# Side-chain swaps in a minibinder against the type IV secretion protein Rhs

The target is the type IV secretion protein Rhs from Bacillaceae, possibly a single domain of it.

Target sequence: MNKLKNAIQNNTFSVDELTEIRKRMSELGITKEYDEALIKMDFGKYLRGLIGDPPSAMINPHAHHILFKKGLGQKQQELVREGQEILRRYGIDPIIGEENLVWAPNAVVGQHSLDALEEVVNRLRAVESEGGDLDDIVETLEELGVLASRR

Starting minibinder: SRLVRRAAERFIEPHVGLLKAVMQGEDLSPEEIARRKREIYRALEEYEAEVERERARAARGLPPQ

Predicted starting complex, target first:
């Protein structure tokens, strides 16, 4: 576990590198293919390596992206893109960053709803518009993660 | 398309593959990771150059290669 965490955090791609790679994919017109490849990783295995097993009392746990990794339909996709750009500005990778991942019960009604996504994006917008720093974004994600864990 | 398939074969899959290998706990040295990163960036640069050549051909009215 320590080797995995060290290699991911210190020895692979930094958030700045991933952001630049994504920008170059966009200029080449292949962002969809790139994002689809990234979001197919086994985030359950990944999160277990980073923060340990899910709480034993949690029913049907899964690795949940607090700000969704993809949107269902055009409106969700626009919100996801905006929220992910906010996280990147703060140095948080929206796909592999542990700050945006939490153990949550699977198959909870409304967990991936437009309303849930809007709440997350609106909270992130508010922190940024008020001049919040990285600690403020992380605290906000932690609060949203607690809400997602109960849903 | 053919260009999208080349992108997937040349750099997207090796890039994502390196992330997956690290996530799966493969014991990759810092030197091996750096080597794979150089190859991924080289592949990306080669693809970018190919796209630029095709755009230049299209601007001249020439068929795709």
């Amino acid at each position: 576990m320590n080797k995995l965490k060290n290699a991911i955090q210190n020895n692979t791609f930094s958030v700045d590198e991933l952001t630049e790679i994504r920008k170059r994919m966009s200029e080449l017109g292949i962002t969809k293919e790139y994002d689809e490849a990234l979001i197919k990783m086994d985030f359950g295995k990944y999160l277990r390596g980073l923060i340990g097993d899910p709480p034993s009392a949690m029913i049907n746990p899964h690795a949940h992206h607090i700000l969704f990794k993809k949107g269902l339909g055009q409106k969700q996709q626009e919100l996801v893109r905006e929220g992910q750009e906010i996280l990147r500005r703060y140095g948080i990778d929206p796909i592999i960053g542990e700050e945006n991942l939490v153990w949550a019960p699977n198959a909870v009604v409304g967990q991936h709803s437009l309303d849930a996504l809007e709440e997350v994006v609106n909270r992130l917008r508010a922190v940024e518009s008020e001049g919040g720093d990285l600690d403020d974004i992380v605290e906000t994600l932690e609060e949203l993660g607690v809400l997602a864990s109960r849903r | 398309s053919r260009l999208v398939r080349r992108a997937a074969e040349r750099f997207i899959e090796p890039h994502v593959g390196l992330l997956k290998a690290v996530m799966q706990g493969e014991d990759l040295s810092p030197e091996e990771i750096a080597r794979r990163k150089r190859e991924i960036y080289r592949a990306l640069e080669e693809y970018e150059a190919e796209v630029e050549r095709e755009r230049a051909r299209a601007a001249r009215g020439l068929p795709p290669q």

All structures and binding outcomes described here are computed predictions, not measurements.

## Trial 1: I12L and Y47L

The I12L and Y47L swaps boost predicted affinity for the target. On the binder's first helix, Ile12 lies against the target's Glu33 and Tyr34. Leu12 keeps Tyr34 and trades the glutamate for Ile30, plausibly a better partner for a hydrocarbon side chain. On the second helix, Leu47 meets the target's Leu28 just as tyrosine does. The binder's Val16 and Leu19 also reach Tyr34, although its His15 loses a hydrogen bond there. Neither swap can be credited alone, and both enter the template, the design on which the next trial builds.

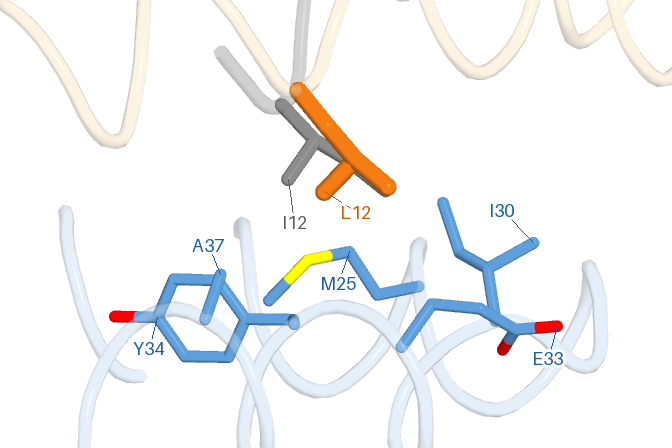
The I12L swap near the target's Ile30, Glu33 and Tyr34, with the old side chain gray, the new one orange and target residues blue. Only one of the repeated predictions is pictured each time, with dashes for its possible hydrogen bonds; some don't hold up in repeat predictions, and the text doesn't count them.

## Trial 2: L12V and R55Y

Together, L12V and R55Y greatly weaken predicted binding. The shorter Val12 still touches the target's Tyr34 but no longer reaches Ile30. On the binder's second helix, Arg55 donates a hydrogen bond to the backbone of the target's Glu27, whereas Tyr55 finds no lasting partner. Either loss could contribute, and the template stands.

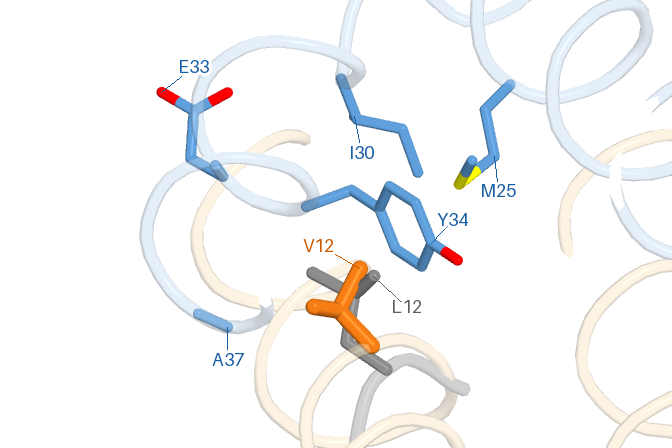
The L12V swap beside the target's Ile30 and Tyr34.

## Trial 3: L18W and Y41K

If the binder is given L18W and Y41K, it will likely bind the target far worse. In the template, Leu18 rests on the target's Thr12 and Phe13, and Tyr41 on its Phe13 and Ile21. Tryptophan may crowd this patch, while lysine replaces a broad ring with a flexible, charged chain. The variant cannot be placed reliably, so these explanations are tentative. Both swaps are dropped.

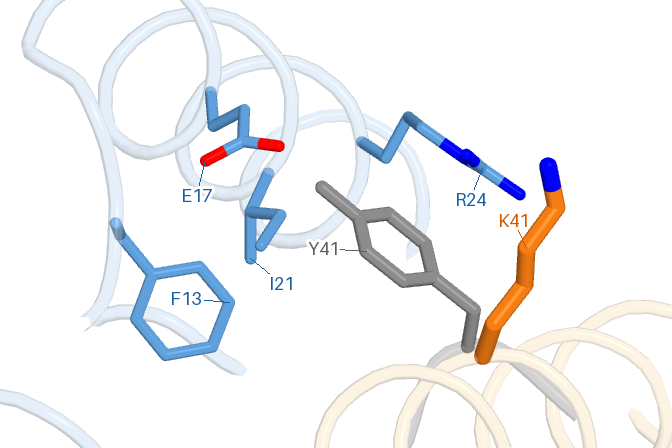
The Y41K swap near the target's Phe13 and Ile21, with the variant laid onto the earlier design's pose.

## Trial 4: F11Y and L12N

There is reason to expect that F11Y and L12N make binding much weaker. The binder's Phe11 and Leu12 together cover the target's Met25, Ile30 and Tyr34. Both swaps bring polar groups to this largely hydrophobic surface, where they may shed water without finding new hydrogen bonds. No dependable pose emerges to check this, and the template is kept.

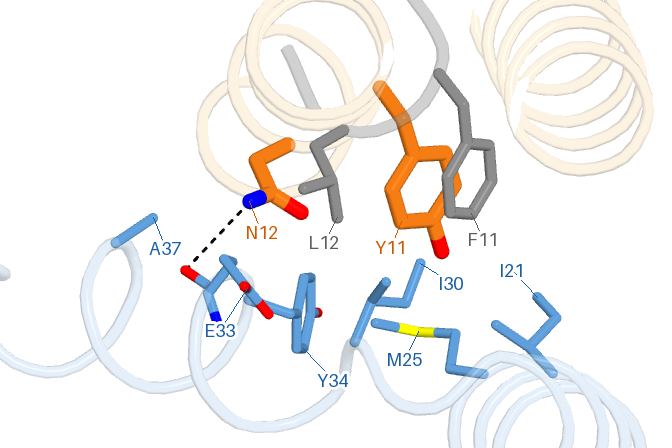
The L12N and F11Y swaps near the target's Met25, Ile30 and Tyr34.

## Trial 5: Y41V and E48D

The Y41V and E48D swaps severely compromise predicted affinity. Valine has far less surface than the binder's Tyr41 to lay across the target's Phe13 and Ile21. The binder's Glu48 forms a salt bridge with the target's Arg24 and leans on Leu28; aspartate keeps the charge but is one carbon shorter. Lost reach is a reasonable inference, though the variant's position is uncertain. Neither swap is retained.

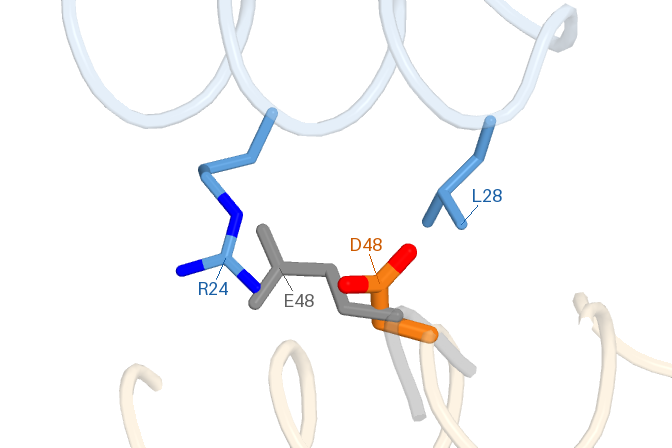
The E48D swap beside the target's Arg24 and Leu28.

## Trial 6: H15L, Q24M, E45I and E52A

The combination of H15L, Q24M, E45I and E52A weakens predicted binding. The binder's His15 sits among the target's Phe13, Ile21 and Tyr34, and leucine gives up Ile21, so a more hydrophobic residue need not fit better. Met24 settles against the target's Lys45, which glutamine only grazes. Binder position 45 still just brushes the target's Arg24, and position 52 stays unengaged. The template is unchanged.

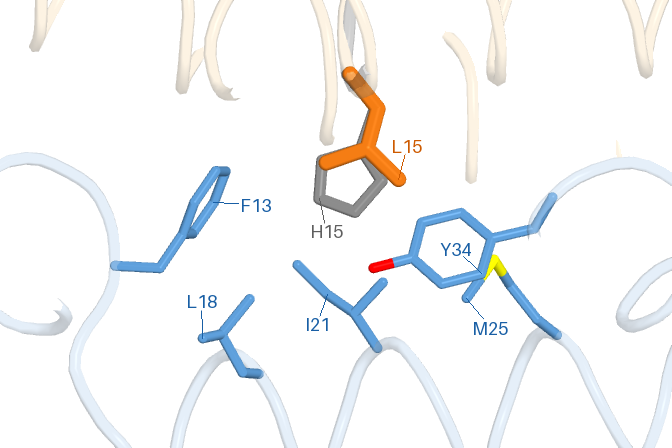
The H15L swap among the target's Phe13, Ile21 and Tyr34.

## Trial 7: L18I and V22S

Given L18I and V22S, the binder will likely hold the target far less well. Ile18, branched closer to the backbone than leucine, keeps the target's Thr12 but loses Phe13. One helical turn along, Val22 nestles against the target's Ile8 and Thr12, while the small, polar Ser22 merely skims Thr12. The binder's Met23 also leaves Ile8. Thinner hydrophobic packing probably explains the decline, and the pair is discarded.

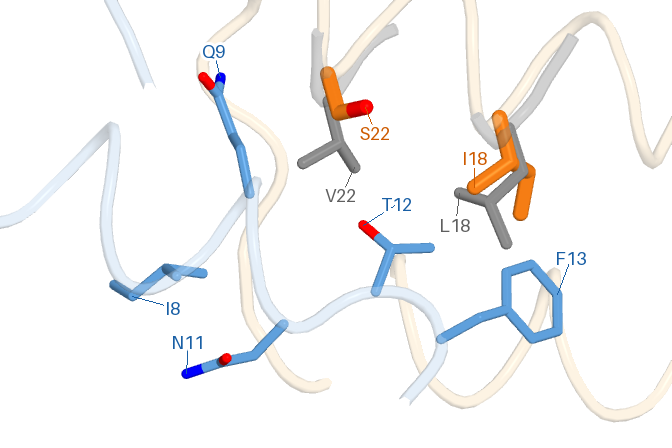
The V22S and L18I swaps near the target's Ile8, Thr12 and Phe13.

## Trial 8: E13S and L47F

There is reason to expect much weaker binding with E13S and L47F. Binder position 13 has no persistent contact as either residue. Phe47 still meets the target's Leu28, but the binder shifts and its Met23 loses the target's Ile8. The larger ring may be awkward here, although the contacts do not establish the cause. The template stays.

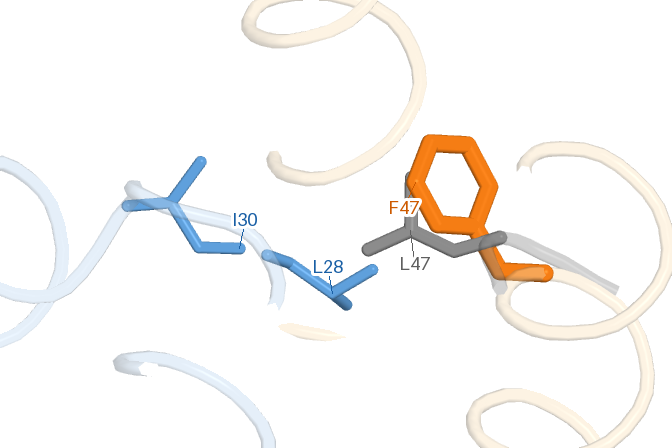
The L47F swap beside the target's Leu28 and Ile30.

## Trial 9: E13S, P14F, I40T and E54Q

The E13S, P14F, I40T and E54Q swaps raise predicted affinity. The contacts do not explain why: binder positions 13, 14 and 54 make no steady contact, and position 40 only grazes the target's Phe13 before and after. The binder's Arg55 even loses its hydrogen bond to the backbone of the target's Glu27. Removing proline may steady the first helix, since proline lacks the backbone NH that helices use for hydrogen bonding. All four swaps join the template. The presence of E13S here also points suspicion toward L47F in trial 8.

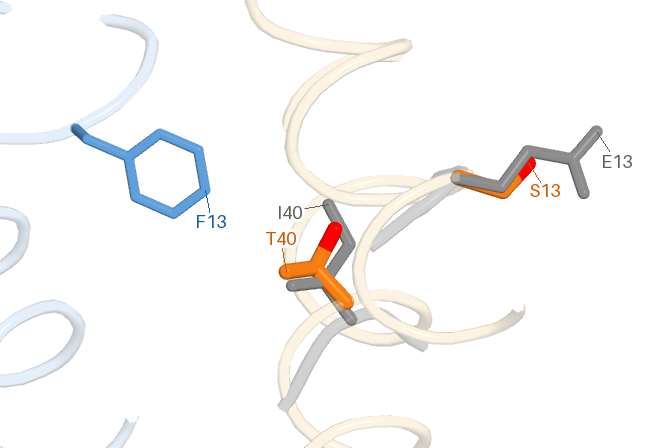
The I40T and E13S swaps, shown with the target's Phe13.

## Trial 10: L19M and Q24Y

Together, L19M and Q24Y weaken predicted binding. Met19 keeps the target's Phe13 but exchanges Tyr34 for Leu38 and Ile96. Tyr24 lies against the target's Asp42 and Lys45, which glutamine scarcely touches, and hydrogen-bonds to the Asp42 backbone. Meanwhile, the binder's Phe11 and Leu12 both leave the target's Ile30. The new contacts apparently fail to repay the disturbed packing, and the template is kept.

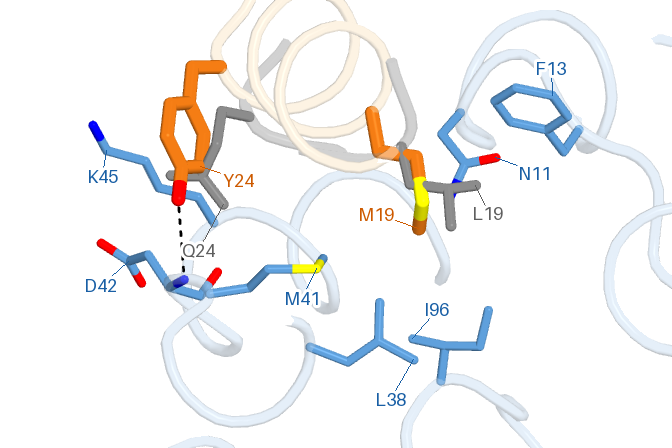
The L19M and Q24Y swaps near the target's Phe13, Leu38, Asp42, Lys45 and Ile96.

## Trial 11: F14R, H15L, M23L and E45I

If the binder is given F14R, H15L, M23L and E45I, it will likely bind far worse. Leu15 again loses the target's Ile21, this time picking up Met25. The binder's long, flexible Met23 spans the target's Ile8, Met41, Tyr46 and Ile96, and leucine falls short of Ile8. Arg14 makes no lasting contact, and Ile45 hardly meets the target's Arg24. H15L and E45I also occur together in trial 6, so their effects cannot be separated. None of the swaps is adopted.

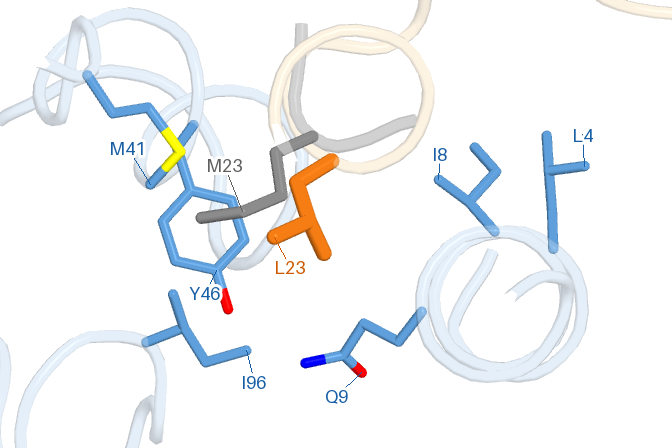
The M23L swap among the target's Ile8, Met41, Tyr46 and Ile96.

## Trial 12: A8W and I33T

There is reason to expect that A8W and I33T make binding much weaker. The binder's Ala8 only brushes the target's Ile30, whereas Trp8 spreads over Ile30, Glu33 and Tyr34. The pose shifts, taking the binder's Phe11 off Ile30 and its Leu12 off both Ile30 and Tyr34. Tryptophan thus seems to displace useful neighbors. On the second helix, Thr33 gives up isoleucine's packing against the target's Thr12. The template stands.

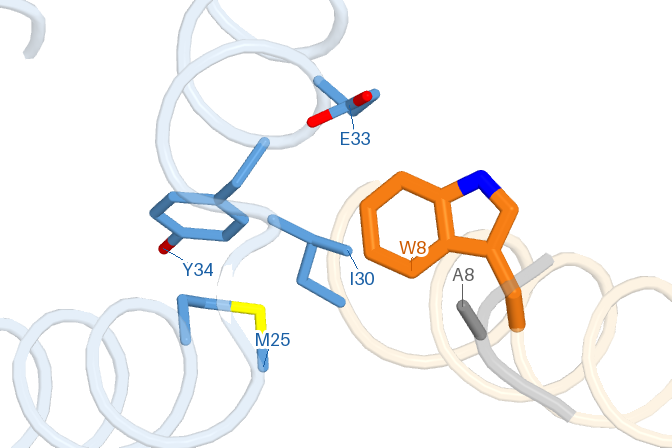
The A8W swap beside the target's Ile30, Glu33 and Tyr34.

## Trial 13: F11M, I33E, L47S and E48R

The F11M, I33E, L47S and E48R swaps sharply reduce predicted affinity. Met11 removes the binder's ring from the target's Met25 and Ile30. Glu33 and Ser47 put polar groups where hydrophobic binder residues meet the target's Thr12 and Leu28. Arg48 replaces the salt-bridge partner of the target's Arg24 with a like charge. Any of these could hurt, and with no trustworthy pose none can be singled out. All are dropped.

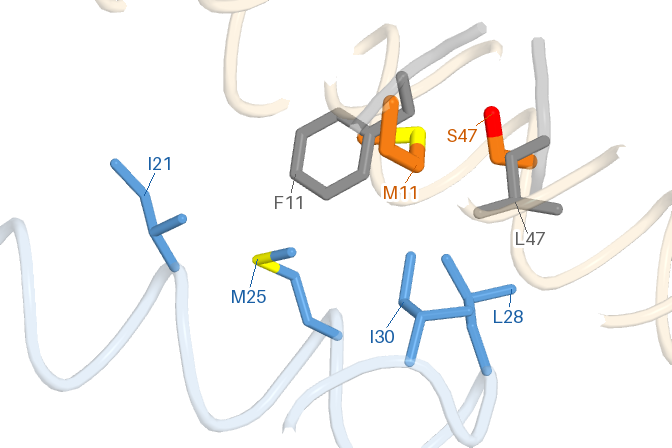
The F11M and L47S swaps near the target's Met25, Leu28 and Ile30.

## Trial 14: K20A and L44Y

Together, K20A and L44Y greatly weaken predicted binding. The binder's Lys20 lies against the target's Met41, and its Leu44 against the target's Arg24, showing that charged side chains also offer packing surface. Alanine probably cannot reach Met41, and tyrosine may be too bulky beside Arg24. The variant's placement is too uncertain to tell, and the template remains.

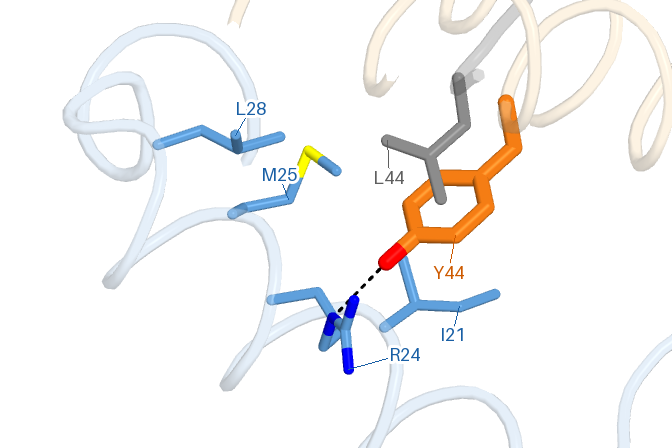
The L44Y swap near the target's Ile21, Arg24 and Met25.

## Trial 15: K37I and L44V

With K37I and L44V, the binder will likely bind far worse. Its Lys37 packs against the target's Thr12 and Phe13, hydrogen-bonds to the Thr12 backbone and forms a salt bridge with Glu17. An isoleucine side chain can supply neither polar interaction. Val44, like Tyr44, may fit against the target's Arg24 less well than leucine. Without a reliable pose these remain inferences, and neither swap is kept.

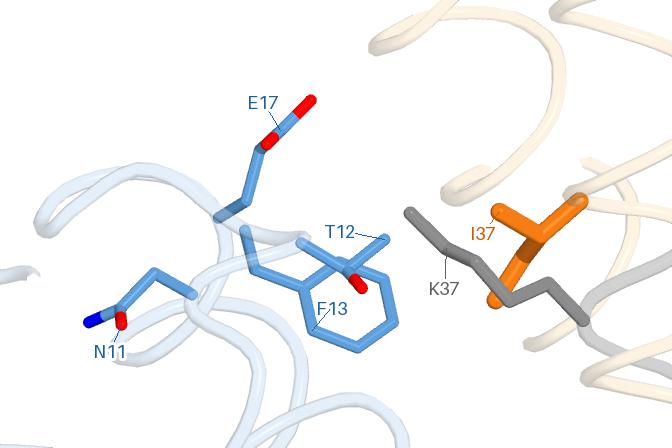
The K37I swap beside the target's Thr12, Phe13 and Glu17.

## Trial 16: L12M and Y41F

There is reason to expect that L12M and Y41F make binding neither appreciably stronger nor weaker. Met12 keeps the target's Ile30 and Tyr34 and adds Glu33. Phe41 retains the target's Ile21 while trading Phe13 for Glu17. This suggests that a long hydrophobic chain serves at binder position 12, and that the ring matters more than the hydroxyl at position 41. With no clear gain, the template is kept.

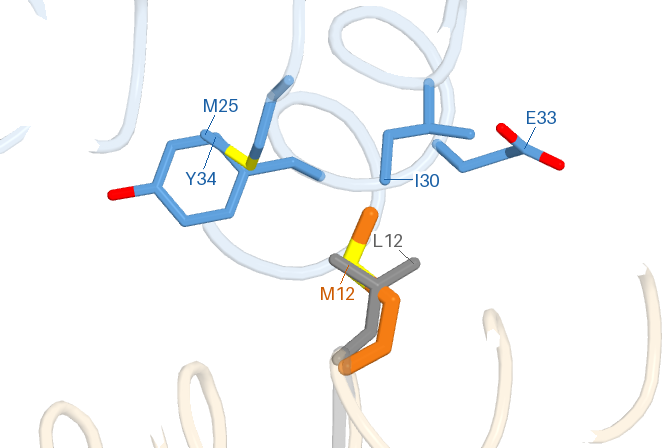
The L12M swap beside the target's Ile30, Glu33 and Tyr34.

## The final design

The best design comes from trial 9 and carries I12L, E13S, P14F, I40T, Y47L and E54Q. It is predicted to bind far better than the starting design, and its interface is modelled with confidence.

Final sequence: SRLVRRAAERFLSFHVGLLKAVMQGEDLSPEEIARRKRETYRALEELEAEVERQRARAARGLPPQ

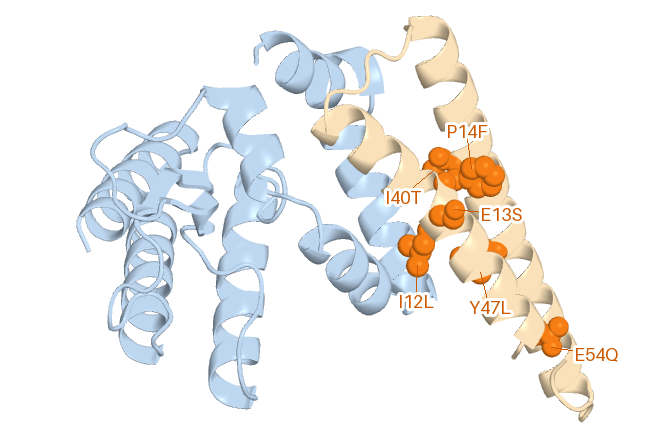
The whole final complex, with the target pale blue, the binder pale orange and side chains that differ from the start as orange spheres.

## What this target wants from a binder

Every trial changes several residues, so preferences at single positions are inferred. On the binder's first helix, the predictions favor Phe11 and leucine or methionine at position 12 against the target's Met25, Ile30 and Tyr34. They also favor His15, Leu18 and Leu19 around the target's Phe13, with Val22 and Met23 reaching its Ile8 and Lys20 resting on its Met41.

On the second helix, they favor Ile33 against the target's Thr12, an aromatic ring at position 41 over its Ile21, Leu44 against its Arg24, and Leu47 with the unvaried Val51 against its Leu28. Complementary charges complete the fit: the binder's Lys37 pairs with the target's Glu17, and the binder's Glu48 with the target's Arg24.

The predictions argue against shortened or polar replacements at the hydrophobic contacts, large rings at binder positions 8, 18, 44 and 47, and disruption of either salt bridge. Added contacts bring no predicted benefit in the variants that pull Phe11 and Leu12 off the target's Ile30. Positions with little or no target contact remain worth varying, since they supply one of the predicted gains.